Q: The target is the bacterial ribosomal silencing factor RsfS: MEPLLAILREAVDEKKAIDPVVLDLKNISSITDYFLICSGKTGVQVRSIVDNIMDKLSEAGIEQPSKEGYPEARWILLDFGNVVVHVMQETDREFYGLENLWHDAKLLN

The starting minibinder is: MVKVKVKLKGGIAEIIETYKDKNGKTRAKLFFLDEKTGEKGILDLLIDKDKPKEVYKEAKEKFKEEFKDDLPFALPFTLIFLRAYEIYNELTN

Here is the predicted structure of the unmutated complex.
């Protein structure tokens, strides 16, 4: 289990992120090993999820990534290199169905 | 020539041409179509299998420029392209 993933999964769960999933991309993609995808109902919740991630990273002494999309909070991307986190408003997640691009990826429990 | 077409809800991307630049890196002409708005275009993007982080970075920057930094539009197409890149690598290796 990737230690960073454990921290991230706890952080999003604490803020009641909707339907968090982890896609294992190690045998599919050369750009990252994992996607963590989750959603919130509002931009306020989406930002709250990301803020808690950053707090957990700080507590663990882990360098924080840049935040893309944070002001609009419709789709925020955090790139850790080996893990890329997508925190989206539920409506955008449902509309795009981005998980379908990697339907052949293994889901981690 | 290897053609790769990837579709997501509301968007399509297709590698329509590949070539080697003067440094030997593989590049593509990528057609994209936003089916929600009708916006379409062709982008010149790195797809070199040996430079995945550069491929990702350039794609992100070029789609952000194309959609005027509107990330809810730029990110879906960046991800559609990355999937096309992965399929292209599989088909050419």
């Amino acid at each position: 289990m990737e230690p960073l993933l454990a921290i991230l999964r706890e952080a999003v769960d604490e803020k009641k992120a909707i339907d968090p999933v982890v896609l294992d991309l190690k045998n599919i993609s050369s750009i990252t090993d994992y996607f963590l995808i989750c959603s919130g109902k509002t931009g306020v919740q989406v930002r709250s999820i990301v803020d808690n991630i950053m707090d957990k990273l700080s507590e663990a002494g882990i360098e924080q990534p840049s935040k893309e999309g944070y002001p609009e909070a419709r789709w925020i991307l955090l790139d850790f290199g080996n893990v890329v986190v997508h925190v989206m408003q539920e409506t955008d997640r449902e509309f795009y169905g981005l998980e379908n691009l990697w339907h052949d990826a293994k889901l981690l429990n | 020539m290897v053609k790769v077409k990837v579709k997501l809800k509301g968007g399509i991307a297709e590698i329509i041409e590949t070539y080697k630049d003067k440094n030997g890196k593989t590049r593509a002409k990528l057609f994209f179509l936003d089916e929600k708005t009708g916006e379409k275009g062709i982008l010149d993007l790195l797809i070199d299998k040996d430079k995945p982080k550069e491929v990702y970075k350039e794609a992100k920057e070029k789609f952000k420029e194309e959609f005027k930094d509107d990330l809810p539009f730029a990110l879906p197409f960046t991800l559609i392209f990355l999937r096309a890149y992965e399929i292209y690598n599989e088909l050419t290796n």

All structures and binding effects here are model predictions, so experiments might show something different.

What does P52Y+P72E do to the binder?

A: Predicted affinity decreases sharply. Binder Pro52 originally rests on target Ser30, while Pro72 meets target Arg74 and makes a backbone hydrogen bond to Tyr96. The variant cannot be placed reliably on the target, so neither mutation can be singled out. The starting sequence remains the working design.

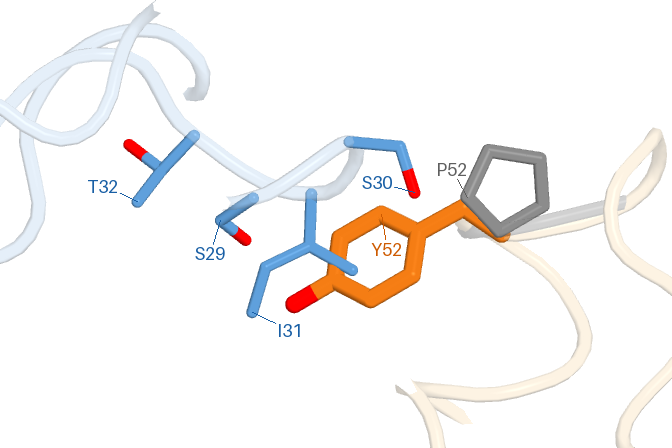
P52Y overlaid on the earlier pose near target Ser30 and Ile31, with the old side chain gray, the new one orange and target residues blue. Dashes in these pictures mark polar contacts in a single prediction; the text goes by what most predictions agree on, which may be fewer bonds.

Q: What about L71N+L82V?

A: Predicted affinity is essentially unchanged, and the pair is not kept. Binder position 71 loses its contact with target Glu68, but Val82 still reaches target Ile31. A smaller hydrophobic residue seems tolerable at 82, though gains elsewhere, including a salt bridge from binder Lys60 to target Asp79, may offset a cost.

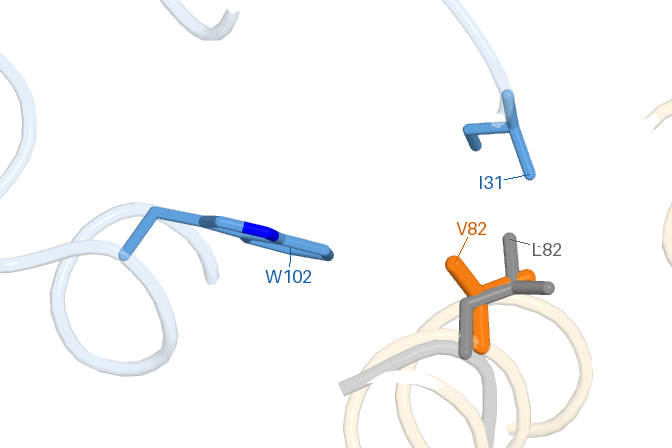
L82V beside target Ile31 and Trp102.

Q: How does K9N+F73L fare?

A: It is predicted to stabilize the complex and becomes the working design. In a binder loop, Lys9 lies against target Phe95, whereas Asn9 hydrogen-bonds to that residue's backbone. Binder position 73 only grazes target Tyr96 with either side chain. The new hydrogen bond is a plausible cause, but this step does not separate the mutations.

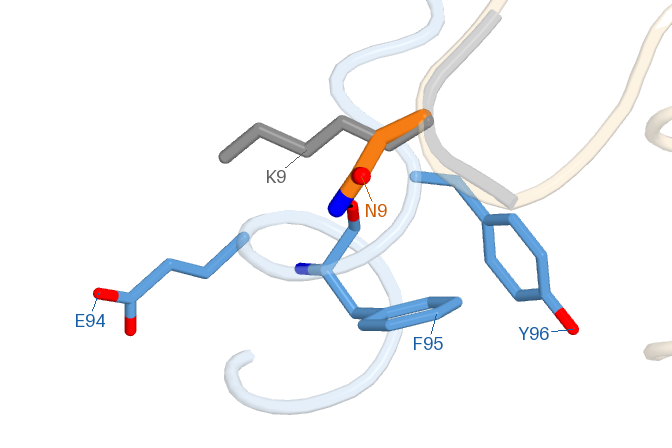
K9N beside target Glu94, Phe95 and Tyr96.

Q: And G11L, in the binder's second strand?

A: Predicted affinity decreases, so Gly11 stays. The glycine has no lasting contact with the target, while leucine reaches target Tyr96. That added contact does not explain the loss; perhaps the strand has little room for a side chain.

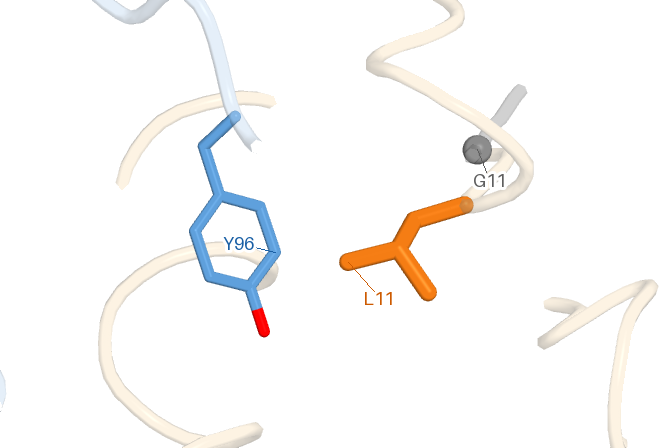
G11L next to target Tyr96.

Q: What happens with L79Q+I80L, in the second helix?

A: Predicted affinity increases, and both mutations carry forward. Binder Leu79 sits among target Phe35, Trp75, His86, Leu98 and Trp102; Gln79 retains Trp75 and Leu98. Position 80 loosens against target Leu101. These thinner contacts do not explain the gain, which may come from adjustments elsewhere. Binder Lys60 pairs with target Asp79, binder Pro72 meets target Glu72, and binder Glu86 trades a hydrogen bond to target Trp102 for one to the Ser30 backbone.

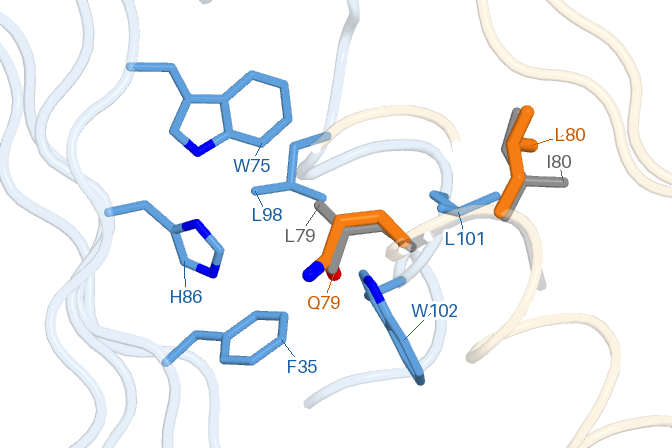
L79Q+I80L among target Phe35, Trp75, His86, Leu98, Leu101 and Trp102.

Q: What is the effect of L8S+P52Y?

A: The pair is predicted to destabilize the complex greatly and is dropped. Binder Leu8 and Pro52 sit against target Tyr96 and Ser30, respectively, which their replacements hardly reach. Binder Tyr56 also loses target Ile31, and the salt bridge to target Asp79 disappears. Both steps containing P52Y show large losses, suggesting that a bulky ring is a poor fit there, though each includes another mutation.

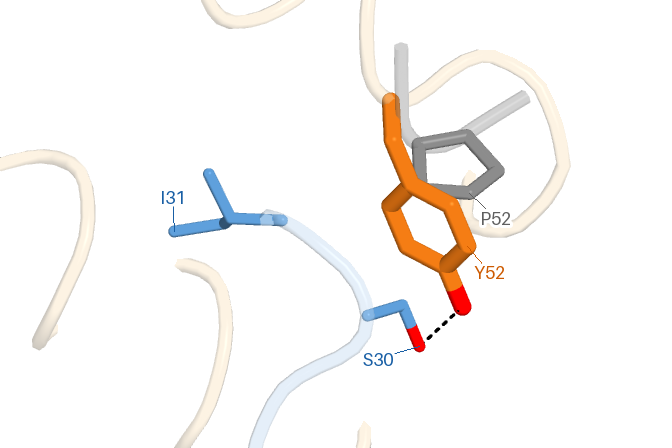
P52Y near target Ser30 and Ile31.

Q: Where does N9F+L80V lead?

A: To a decrease in predicted affinity, so the working design stands. Binder Phe9 leans on target Tyr96, but its ring cannot make asparagine's hydrogen bond to the target Phe95 backbone. Binder Val80 meets target Leu101 more fully than leucine does. Losing the hydrogen bond may outweigh these nonpolar contacts, although valine's low helix propensity could also contribute.

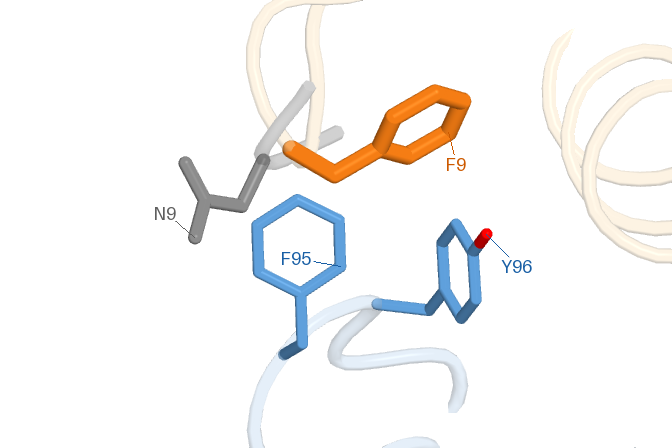
N9F beside target Phe95 and Tyr96.

Q: What does K64R do?

A: Predicted affinity holds about steady, and Lys64 stays. Either side chain forms a salt bridge from the binder's first helix to target Glu68, so the two positive groups appear interchangeable.

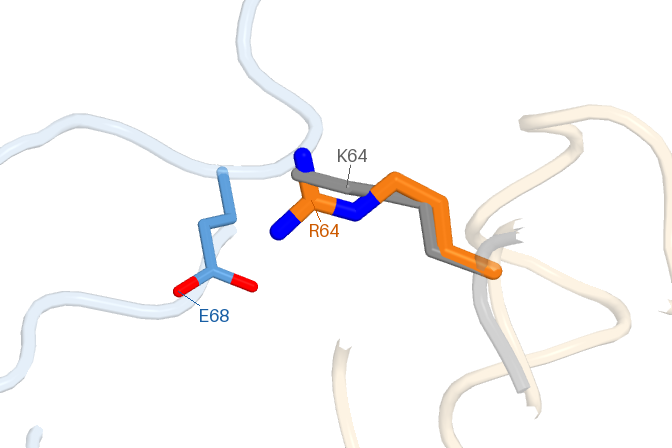
K64R next to target Glu68.

Q: How about Y56M+L71K?

A: This step is predicted to destabilize the complex and is set aside. Binder Met56 keeps tyrosine's contact with target Ile31. Binder Leu71 lies against target Glu68 and Gly69, whereas lysine only skims target Glu72. Since the earlier pair containing L71N loses contact there without a net penalty, replacing the broad ring at 56 with a flexible chain may be the costlier change.

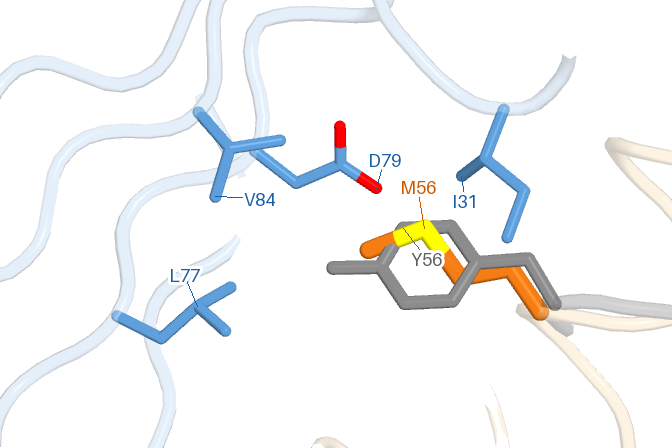
Y56M among target Ile31, Leu77, Asp79 and Val84.

Q: And D70E+L82G?

A: Predicted affinity decreases steeply, and neither is kept. Binder position 70 has no persistent target contact with either acid. Binder Leu82 covers target Ile31, while glycine scarcely reaches it or Trp102. Given the tolerance for valine, the likely problem is removing the hydrophobic side chain altogether, which may also weaken the helix.

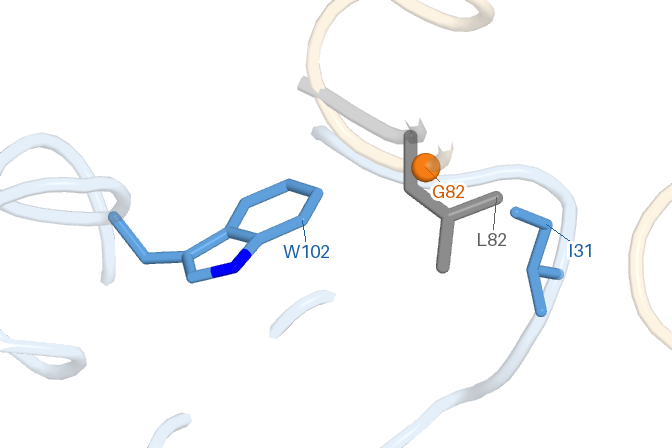
L82G beside target Ile31 and Trp102.

Q: What comes of L80S+E86P?

A: A large decrease in predicted affinity rules it out. In the working design, binder Leu80 brushes target Leu101, and binder Glu86 hydrogen-bonds to target Ser29 and Ser30 while resting on Trp102. The variant has no dependable placement, so its contacts are unknown. Proline cannot make those side-chain hydrogen bonds and tends to disrupt helices, making it the likelier cause.

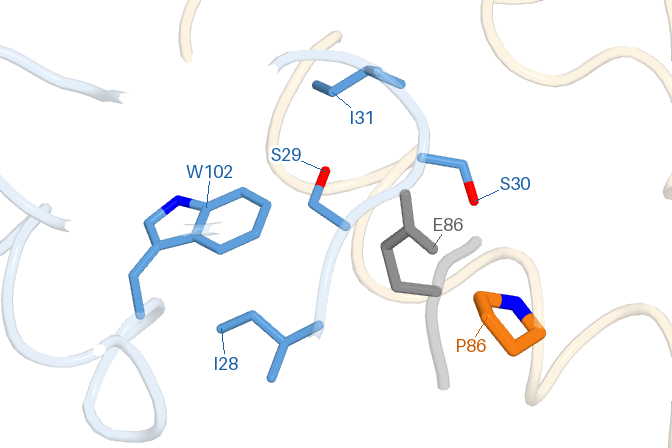
E86P with target Ile28, Ser29, Ser30, Ile31 and Trp102.

Q: How does K7W+P52S compare?

A: It is predicted to destabilize the complex and is not adopted. Binder position 7 stays at the fringe of target Leu101. Binder Ser52 preserves proline's contact with target Ser30 and adds a hydrogen bond to its backbone, so the contacts leave the loss unexplained. Proline's compact rigidity may matter, which would also fit the P52Y steps.

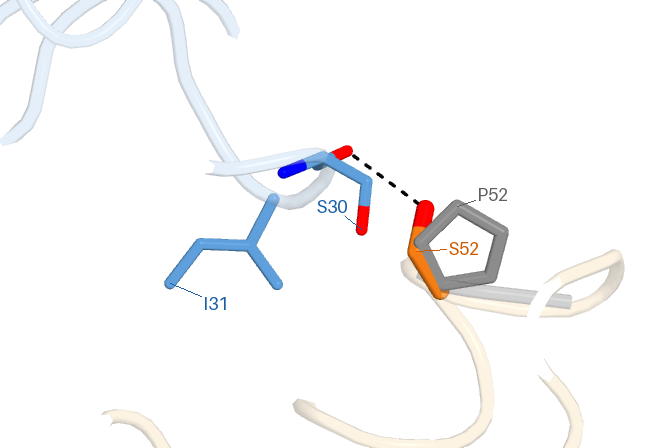
P52S near target Ser30 and Ile31.

Q: What about L8F?

A: Predicted affinity is much the same, so Leu8 remains. Phenylalanine keeps the contact with target Tyr96 and extends to Leu101, suggesting room for a larger hydrophobic group but no evident reward.

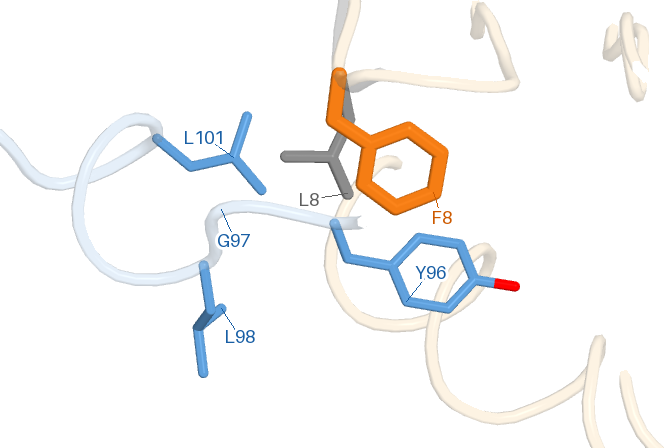
L8F beside target Tyr96, Gly97, Leu98 and Leu101.

Q: And L80Y?

A: The complex is predicted to be about equally stable, and Leu80 stays. Tyrosine engages target Leu101 more fully and hydrogen-bonds to the target Tyr96 backbone. However, binder Leu8 loses its own contact with that tyrosine, so the effects may cancel.

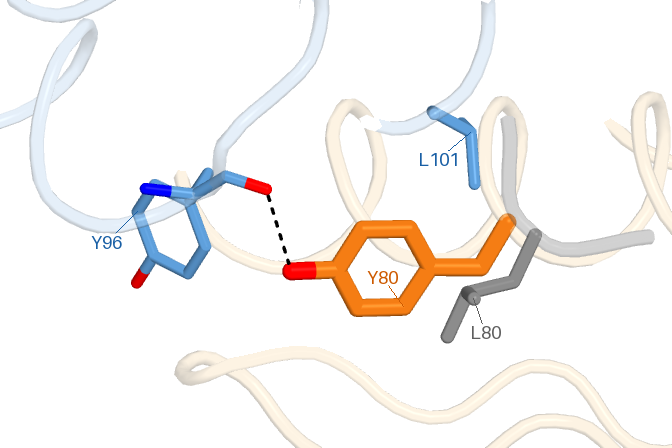
L80Y near target Tyr96 and Leu101.

Q: What happens with Y56M+E86S?

A: Predicted affinity decreases, leaving the working design as it is. The binder shifts on the target, and position 56 loses target Ile31. Binder Ser86 lies against target Trp75 and Tyr96, away from glutamate's partners Ser29 and Ser30. Both original residues hold the same target loop, so changing them together may loosen an anchor.

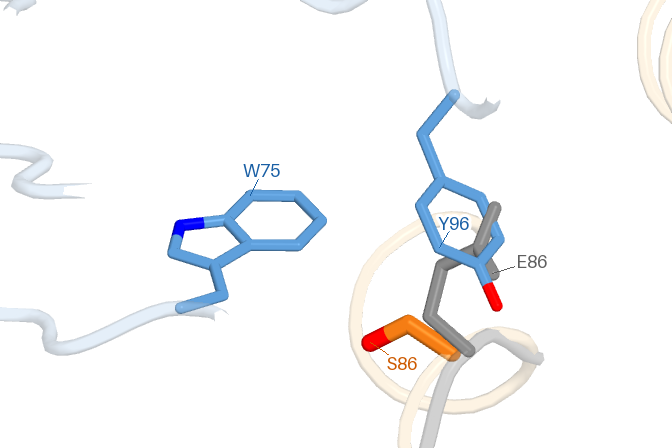
E86S near target Trp75 and Tyr96, with the old binder overlaid on the new pose.

Q: What does P76G do?

A: It is predicted to stabilize the complex strongly and joins the working design. Binder Pro76 presses against target Trp75 and Tyr96, which glycine only grazes. Around it, binder Asp70 gains a salt bridge to target Arg74, binder Pro72 exchanges target Glu72 for Trp75, and binder Leu8 exchanges target Tyr96 for Gly97. Binder Asn9 stops resting on target Phe95 but keeps its hydrogen bond. Removing a proline from within the helix may relieve strain and let its neighbors settle.

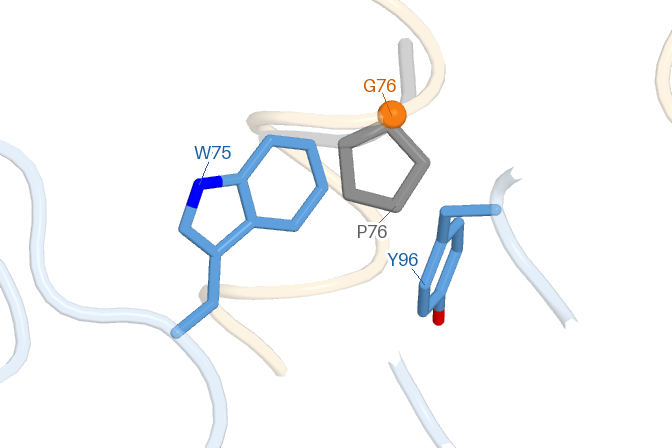
P76G beside target Trp75 and Tyr96.

Q: Which design is best overall?

A: The one carrying K9N+F73L+P76G+L79Q+I80L, with predicted affinity far above the start and a confidently modelled interface: MVKVKVKLNGGIAEIIETYKDKNGKTRAKLFFLDEKTGEKGILDLLIDKDKPKEVYKEAKEKFKEEFKDDLPLALGFTQLFLRAYEIYNELTN

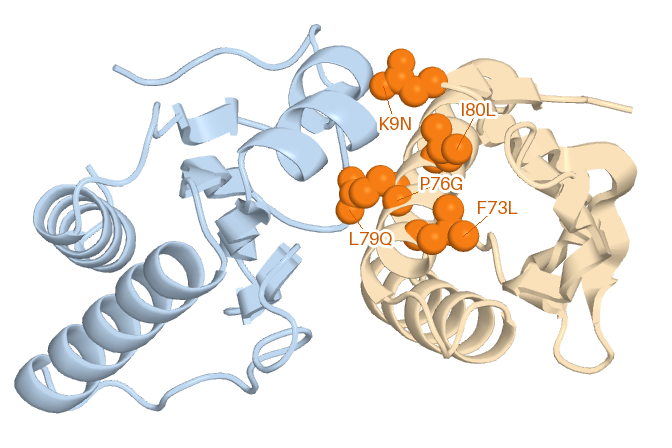
The whole final complex, with the target pale blue, the binder pale orange and side chains that differ from the start as orange spheres.

Q: What does this target want from a binder?

A: The predictions favor a helix laid across the target's hydrophobic patch of Trp75, Tyr96, Leu98, Leu101 and Trp102. Binder Pro72, Leu75, Leu80 and Leu82 supply nonpolar surface, with glycine preferred over proline at 76. Binder Gln79 both fits against the patch and hydrogen-bonds to target Trp102 in the final model.

At the target's Ser29 to Ile31 loop, they favor a compact Pro52, an aromatic Tyr56, a hydrophobic residue at 82 and hydrogen bonds from Lys53 and Glu86 on the binder. Elsewhere, binder Asn9 bonds to the target Phe95 backbone, and position 8 accepts leucine or phenylalanine. Complementary charges complete the modelled interface: binder Lys60 and Lys64 with target Glu68, binder Asp70 with target Arg74, and binder Arg83 with target Asp104.

The predictions disfavor leucine at binder position 11. With less certainty, because the evidence comes from paired mutations, they also argue against replacing Pro52, Tyr56 or Glu86, putting an aromatic ring at 9, or stripping away the hydrophobic side chains at 8 and 82.